The target is the XisI protein from Oscillatoriales.

Target sequence: MDRLKRYREIVQEVFTDYHQINQKSGSTTESALAFDQLQDQYLLLLMGWWKDERIKSVMIHIRLKDNKIWIEEDWTEEGVATDLLQKGIPPEEIVLAFHPPHLRQYSEFANAPRVTYGQSH

Starting nanobody sequence: EVQLVESGGGLVQPGGSLTLSCAASGSTSGIYLMAWYRQAPGKKRELVAAIIYMARTNYMDSVKGRFTISRDNAKNSVYLQMNSLRAEDTAVYYCAAIVISSRGGWTSENYWGQGTLVTVSS

The predicted pose of the binder on its target:
């Protein structure tokens, strides 16, 4: 199996697991998956209302680029990189495109060639 | 579990300014949104301002242009700058946070501070 094909399957499986938990949870917020396999963009969206406040945000954004898995947005409690590692993706294949506090423990991940800011949460 | 501590309340004259602060501690990594609510005597608690990641903000109509919410992610803190204060702004101001649990199906839990009193009086 092509390594990237395996990575696409793993990424989609992880996103689907998070989505299915939402579907069964009775949450007042609704998640949706948006997969573009032609551009290798994978999104989990969250939509809903908290009282009168609109919740509409990208909760997980992964893309495949340069034969690596780039985490562009991650609102998961333990870090979505943890899910990828558990499914057998080596840490050197994962790029943290931003560095929220809960992801700092993954210092052995591949370095991004560009500067990453806390411009995402 | 998240703990919220408000500060900065006090007595101020009409037209004056005040800055409220709210510091979050505990398991803060899942904080999606922080907000200020207020409750005047005999009234329901109402949303004043909210801020989410990327600094998207929302305000109740009566405070637009006078109040500004901001967030310092490094300090896990949110601020409410209140300008051109009016007697109707007198209330206990509460900080709130929404924590979203990914393993709980993106469910939300609400956390509240103890409140800080703002009195606008001559």
């Amino acid at each position: 199996m092509d390594r990237l094909k395996r990575y696409r399957e793993i990424v989609q499986e992880v996103f689907t697991d998070y989505h299915q938990i939402n579907q069964k949870s009775g949450s007042t917020t609704e998640s949706a998956l948006a997969f573009d396999q032609l551009q290798d963009q994978y999104l989990l969206l969250l939509m809903g209302w908290w009282k009168d406040e609109r919740i509409k945000s990208v909760m997980i954004h992964i893309r495949l680029k340069d034969n690596k898995i780039w985490i562009e947005e991650d609102w998961t409690e333990e870090g979505v990189a943890t899910d990828l590692l558990q499914k057998g993706i080596p840490p050197e294949e994962i790029v943290l495109a931003f560095h929220p506090p809960h992801l700092r423990q993954y210092s052995e991940f591949a370095n991004a060639p560009r500067v990453t800011y806390g411009q995402s949460h | 579990e998240v703990q919220l501590v408000e500060s900065g309340g006090g007595l101020v004259q009409p037209g004056g300014s005040l800055t409220l602060s709210c510091a979050a501690s505990g398991s803060t990594s899942g904080i999606y949104l922080m907000a200020w609510y207020r409750q005047a005597p005999g009234k329901k608690r109402e949303l004043v301002a909210a801020i989410i990641y990327m600094a998207r903000t929302n305000y109740m109509d009566s405070v637009k242009g006078r109040f500004t919410i901001s967030r310092d992610n490094a300090k896990n803190s949110v601020y409410l700058q209140m300008n051109s204060l009016r007697a109707e702004d007198t209330a206990v101001y509460y900080c709130a946070a929404i924590v979203i649990s990914s393993r709980g199906g993106w469910t939300s839990e609400n956390y509240w501070g103890q409140g800080t009193l703002v009195t606008v009086s001559s």

All structures here are models, and whether a swap strengthens, weakens or preserves binding is computed rather than measured.

What happens when the nanobody's tyrosine 32 is changed to asparagine and arginine 103 to lysine? The variant is predicted to bind more weakly, so the starting design remains the current lead. Tyr32 in CDR1 rests against the target's Ile55, Met59 and Trp75, while Arg103 in CDR3 hydrogen-bonds to its Tyr18 and pairs with its Asp83. The variant cannot be placed reliably, and either swap could be responsible.

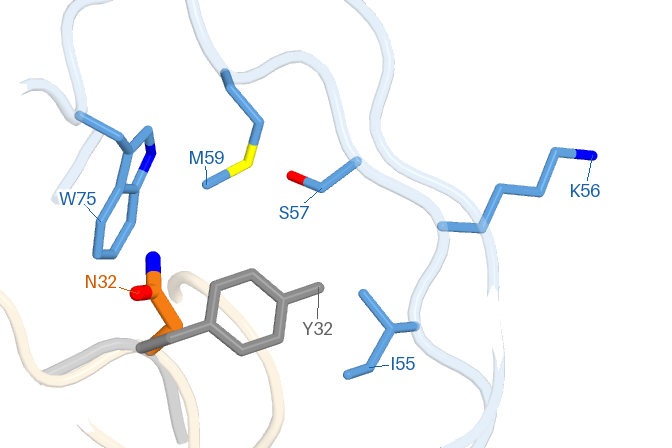
Tyrosine 32 (gray) to asparagine (orange), overlaid on the earlier pose, with target Ile55, Met59 and Trp75 (blue). Here and below, any dashes link polar atoms that lie close in one sampled model; the discussion ignores those that don't recur across predictions.

How about serine 101 to tyrosine with tryptophan 106 to valine? The pair is predicted to impair binding and is dropped. Ser101 hydrogen-bonds to target Glu77, and Trp106 sits among the target's Leu44, Leu46, Met59, Ile60 and Trp75. No dependable structure emerges, but valine is probably too small for that hydrophobic pocket.

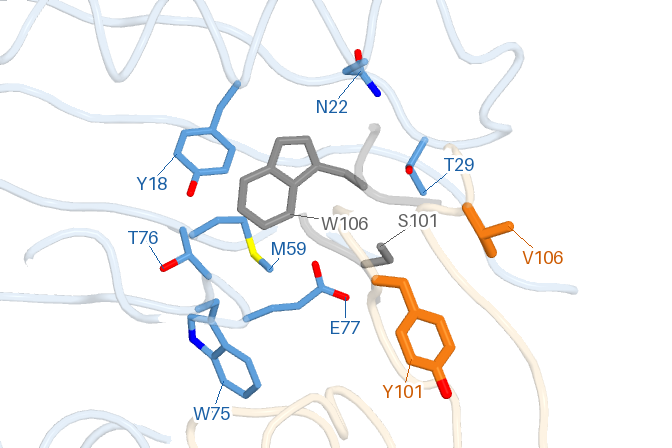
Tryptophan 106 to valine and serine 101 to tyrosine, overlaid near target Met59, Trp75 and Glu77.

What do arginine 56 to asparagine and threonine 107 to serine do? Predicted binding stays about the same, and neither is kept. Arg56 only grazes target Lys56, and Thr107 leans on target Ser27. Neither replacement holds a lasting contact, suggesting that these interactions contribute little.

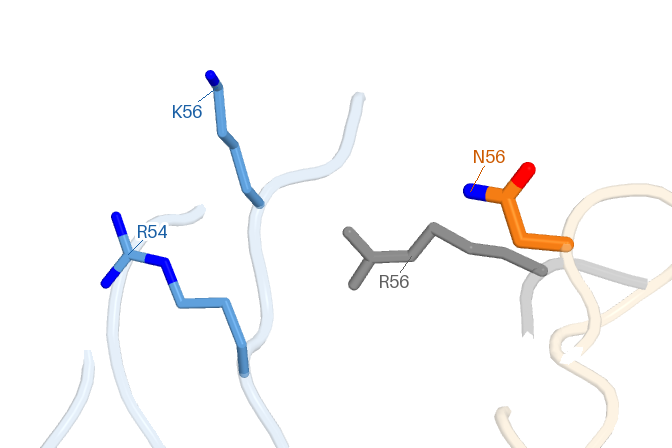
Arginine 56 to asparagine, beside target Arg54 and Lys56.

And asparagine 58 to leucine, in CDR2? This swap is expected to reduce affinity, so asparagine stays. Asn58 just brushes target Glu53. Leucine may be a poor neighbor for a carboxylate, but so faint a contact explains little, and the variant's placement is uncertain.

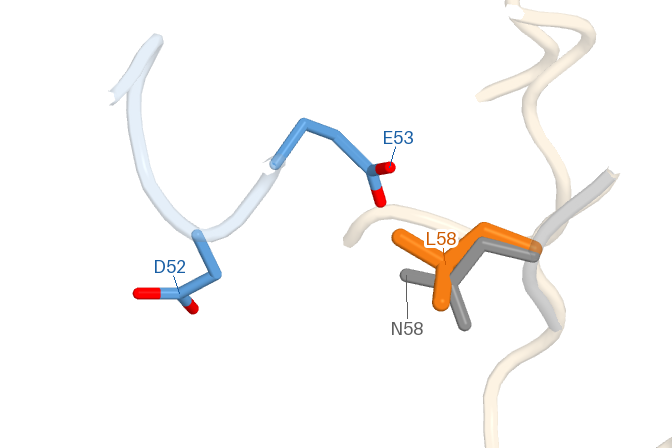
Asparagine 58 to leucine, overlaid near target Asp52 and Glu53.

What follows from serine 101 to lysine plus glycine 104 to serine? Affinity is expected to hold roughly steady, and the current lead stands. Lys101 trades a hydrogen bond with target Glu77 for a salt bridge, perhaps an even exchange. Position 104 only skims the target with either residue.

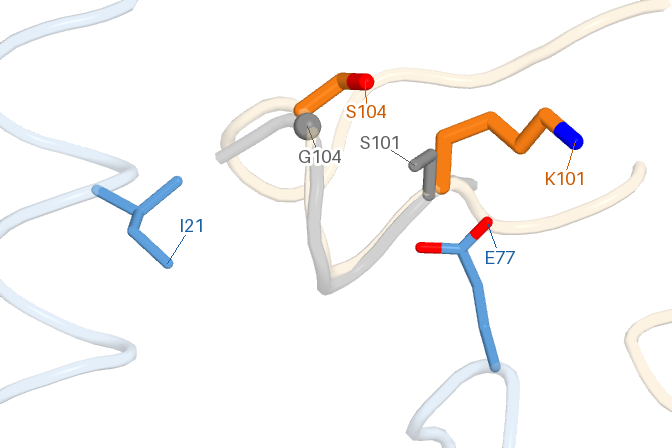
Glycine 104 to serine and serine 101 to lysine, with target Ile21 and Glu77.

How does asparagine 110 to glutamate fare? The variant is predicted to bind far more tightly and becomes the current lead. Asn110, in CDR3, has no stable partner, whereas Glu110 lies against target Trp50 and hydrogen-bonds to it. The longer side chain probably brings an acceptor within reach of the indole NH. Elsewhere, the binder's Tyr32 gains a hydrogen bond to the backbone of target Lys56, while Arg103 lets go of target Tyr18.

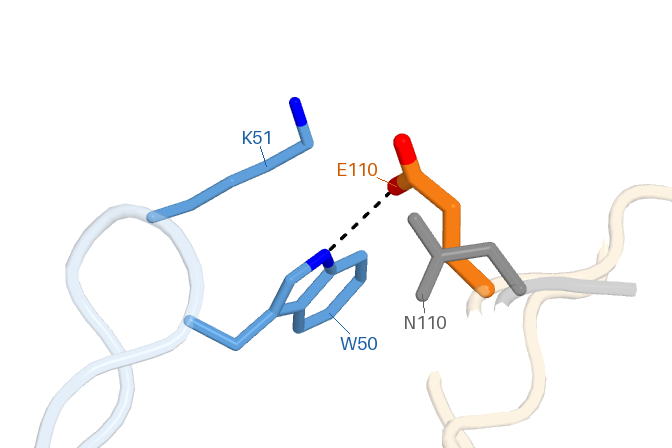
Asparagine 110 to glutamate, with target Trp50 and Lys51.

What comes of alanine 50 to histidine together with tryptophan 106 to serine? Much weaker binding is predicted, and both are discarded. The binder's Ala50 scarcely meets target Glu53, while Trp106 fills the hydrophobic pocket. Emptying the pocket seems the likelier cause, though this variant has no trustworthy pose and cannot separate the swaps.

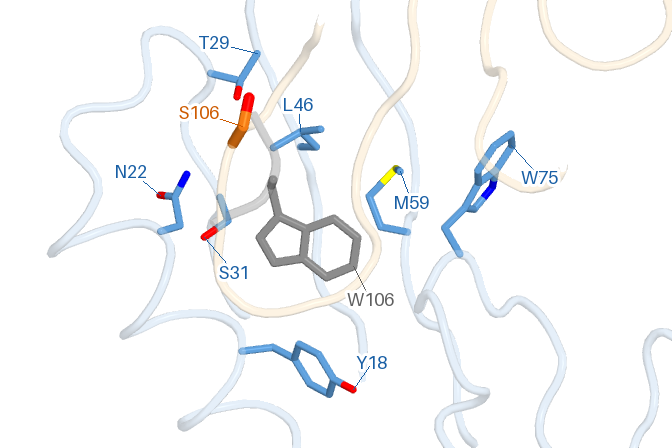
Tryptophan 106 to serine, overlaid among target Tyr18, Leu46, Met59 and Trp75.

What about tryptophan 106 to serine alone? It too is predicted to impair binding severely and is rejected, so the damage does not require His50. Although the variant cannot be positioned with confidence, a small polar serine presumably cannot replace the indole's broad contact with target Leu44, Leu46, Met59 and Ile60.

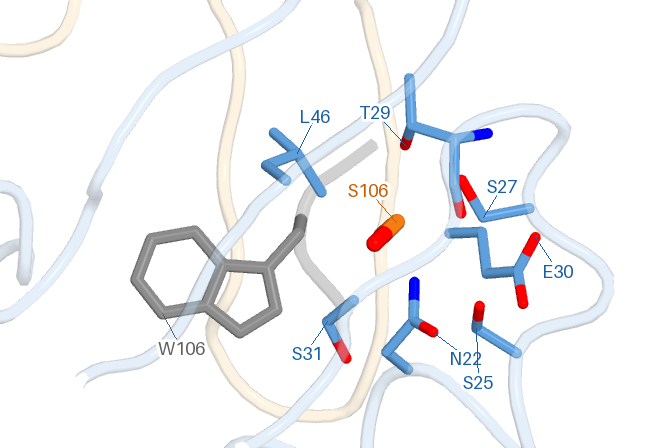
Tryptophan 106 to serine, overlaid near target Asn22, Thr29 and Leu46.

What is the effect of isoleucine 31 to threonine? Predicted affinity hardly moves, and the current lead is retained. Either residue only glances off target Trp75, so this CDR1 position appears peripheral, even though neighboring Tyr32 loses its contact with that tryptophan.

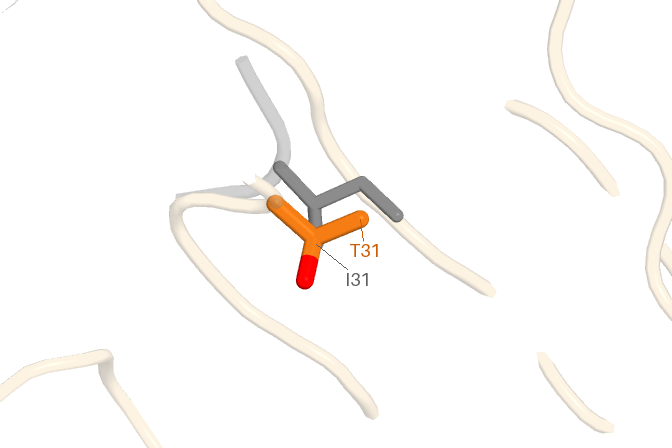
Isoleucine 31 to threonine, with no target residue close enough to draw.

Where do alanine 55 to glycine and isoleucine 98 to leucine take the design? They are predicted to improve binding, and both enter the current lead. Leu98 in CDR3 keeps isoleucine's contact with target Trp50 and also reaches target Ile55, while Glu110 gains a salt bridge to target Lys51. Binder position 55 makes no persistent contact either way. Leucine's branching may fit this patch better, but a contribution from glycine cannot be excluded.

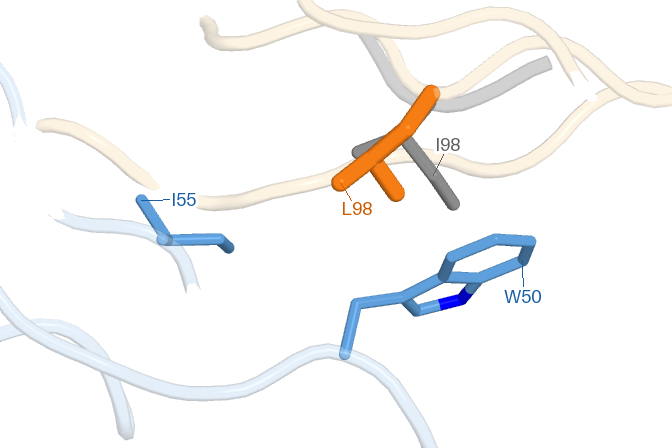
Isoleucine 98 to leucine, with target Trp50 and Ile55.

What if leucine 98 to isoleucine is combined with glycine 105 to tyrosine? The variant is expected to bind far more weakly and is set aside. Ile98 gives up target Ile55. Tyr105 lies against the target's helical Ile21 and Ser25, but glycine's backbone hydrogen bond to target Asn22 is gone. A bulky ring may displace this stretch of CDR3, though the costs of the swaps cannot be separated.

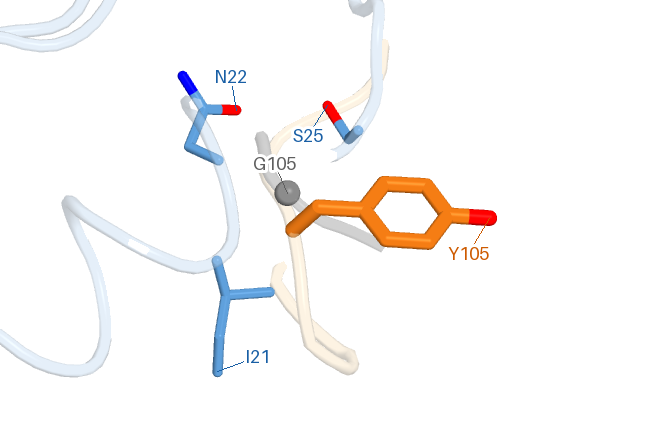
Glycine 105 to tyrosine, with target Ile21, Asn22 and Ser25.

How does tryptophan 106 to methionine compare? Binding is predicted to be about as tight, and the current lead is unchanged. Met106 lacks tryptophan's hydrogen bonds to target Tyr18 and Thr29, yet still nestles against the target's Leu46, Met59, Ile60 and Trp75. The pocket seems to need hydrophobic bulk more than an indole specifically.

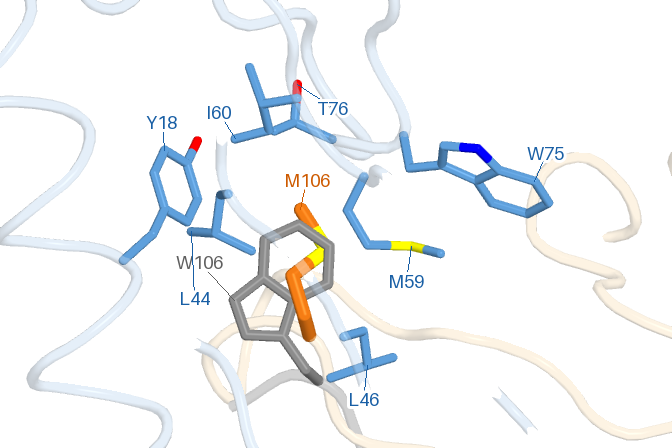
Tryptophan 106 to methionine, among target Leu46, Met59, Ile60 and Trp75.

What results from tyrosine 32 to valine with glutamate 110 to aspartate? Together they are expected to reduce affinity sharply, so neither is adopted. Val32 still touches target Trp75 but loses the target's Ile55, Ser57 and Lys56 backbone. Asp110 continues to engage target Trp50 and Lys51. That points toward the missing tyrosine, without proving it responsible.

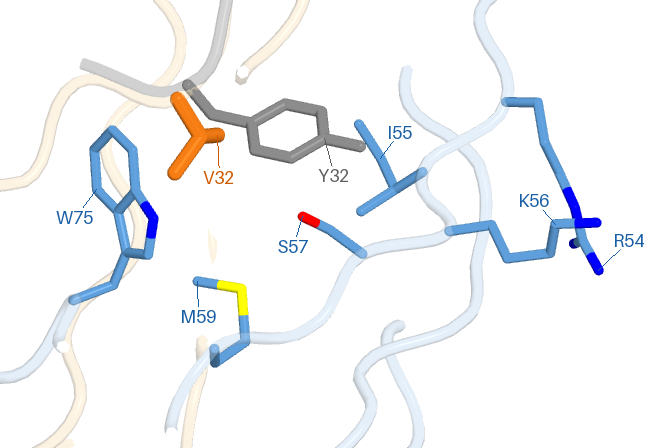
Tyrosine 32 to valine, with target Ile55, Lys56, Ser57 and Trp75.

And tyrosine 53 to histidine with tryptophan 106 to phenylalanine? This variant is predicted to bind more tightly and takes over as the current lead. His53 in CDR2 preserves the hydrogen bond to target Ser57 and the contact with target Trp75, and adds the target's His121. Phe106 occupies the pocket without the indole's hydrogen bond to target Tyr18, and Ser102 bonds more extensively to target Glu77. Either smaller ring could account for the gain.

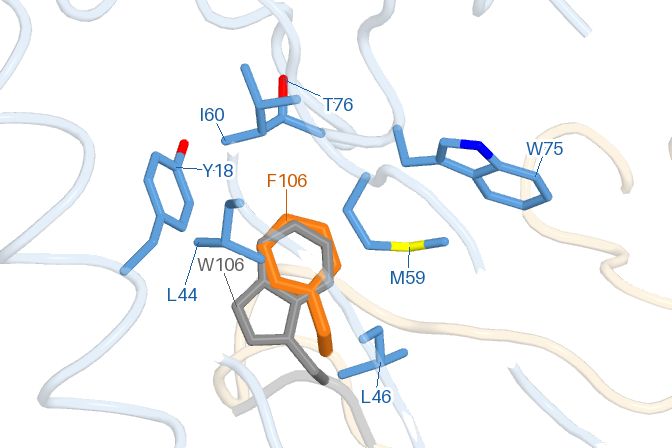
Tryptophan 106 to phenylalanine, among target Tyr18, Leu44, Leu46, Met59 and Trp75.

How do isoleucine 31 to leucine and serine 102 to arginine perform? They are predicted to impair binding and are left behind. Leu31 loses an already marginal contact. Arg102 reaches the backbone of target Trp75 and Thr76, but serine's side-chain hydrogen bonds to target Glu77 disappear, as do bonds from the binder's Ser101 and Arg103. A small hydroxyl may suit this network better.

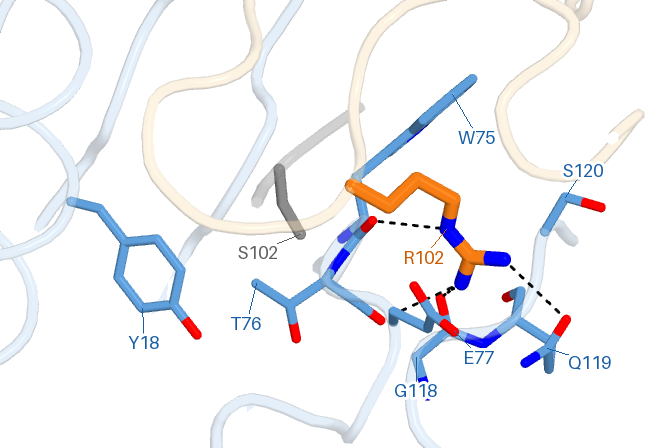
Serine 102 to arginine, with target Trp75, Thr76 and Glu77.

What about serine 101 to tyrosine alongside serine 108 to tyrosine? Affinity is expected to fall, so both serines stay. Where Ser108 makes only passing contact, Tyr108 hydrogen-bonds to the target's Thr28 and Trp49 and presses on its Trp50 and Ile55. However, Tyr101 forfeits the hydrogen bond to target Glu77, and Gly105 loses its bond to target Asn22. The added contacts apparently fail to repay those losses.

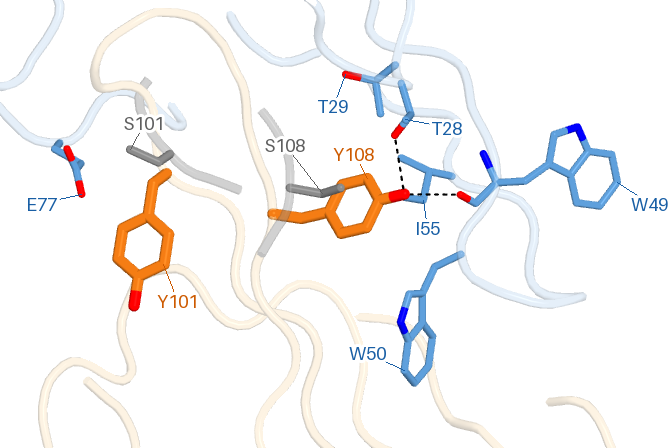
Serine 108 to tyrosine and serine 101 to tyrosine, with target Thr28, Trp50 and Glu77.

What does leucine 98 to lysine do? It is predicted to weaken binding greatly and is not kept. Lys98 leaves the target's Trp50 and Ile55 for a salt bridge with its Glu53. The nanobody shifts, and Tyr32 loses its hold on target Lys56 and Ser57. A charge probably fits poorly on the nonpolar patch that leucine covers.

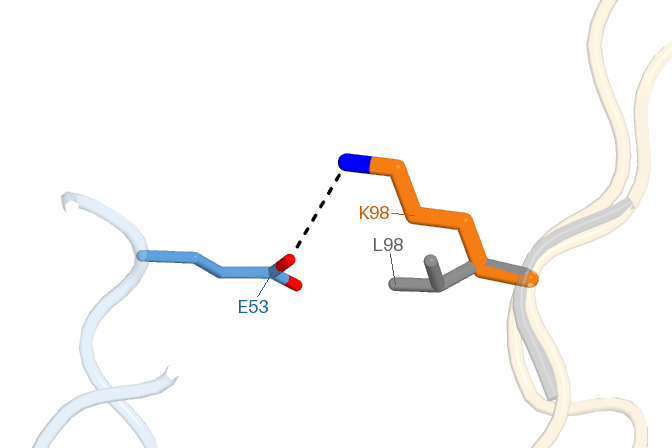
Leucine 98 to lysine near target Glu53, with the old binder overlaid on the new pose.

How does the design respond to serine 29 to histidine? Predicted binding is essentially unchanged, and serine stays. Both residues skirt target Trp75, with histidine also brushing target Thr76. The binder's Ser102 and Arg103 lose some hydrogen bonding to target Glu77, and the contacts do not explain why this costs so little.

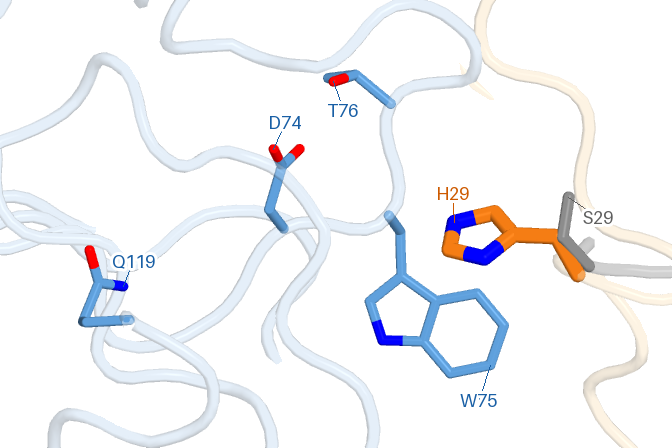
Serine 29 to histidine, near target Asp74, Trp75 and Thr76.

The best design overall carries asparagine 110 to glutamate, alanine 55 to glycine, isoleucine 98 to leucine, tyrosine 53 to histidine and tryptophan 106 to phenylalanine. It is predicted to bind far more tightly than the starting nanobody, through a confidently modelled interface.

Its sequence: EVQLVESGGGLVQPGGSLTLSCAASGSTSGIYLMAWYRQAPGKKRELVAAIIHMGRTNYMDSVKGRFTISRDNAKNSVYLQMNSLRAEDTAVYYCAALVISSRGGFTSEEYWGQGTLVTVSS

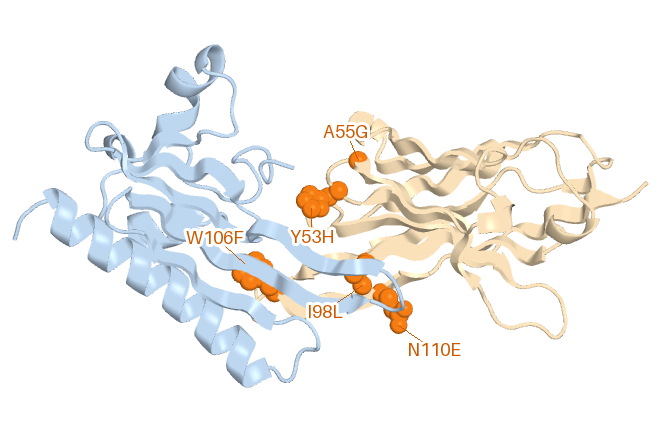
The final complex, with the target pale blue, the binder pale orange and side chains that differ from the start as orange spheres.

Against this target, the predictions favor a large hydrophobic side chain at binder position 106, filling the pocket around target Leu46, Met59, Ile60 and Trp75. Phenylalanine, tryptophan and methionine all serve. Around target Trp50, they favor leucine at binder position 98 and glutamate at 110, which can also pair with target Lys51. Tyrosine at 32 and a hydrogen-bonding ring such as histidine at 53 cover the target's Ser57 and Trp75. The preferred CDR3 also keeps Ser102 beside target Glu77 and Gly105 against the target's helix, while CDR2 keeps a polar Asn58 facing target Glu53.

The predictions argue most directly against serine at 106, lysine at 98 and leucine at 58. Paired swaps also caution against shrinking Tyr32, placing tyrosine at 101 or 105, or putting arginine at 102, even when the larger residue makes new contacts.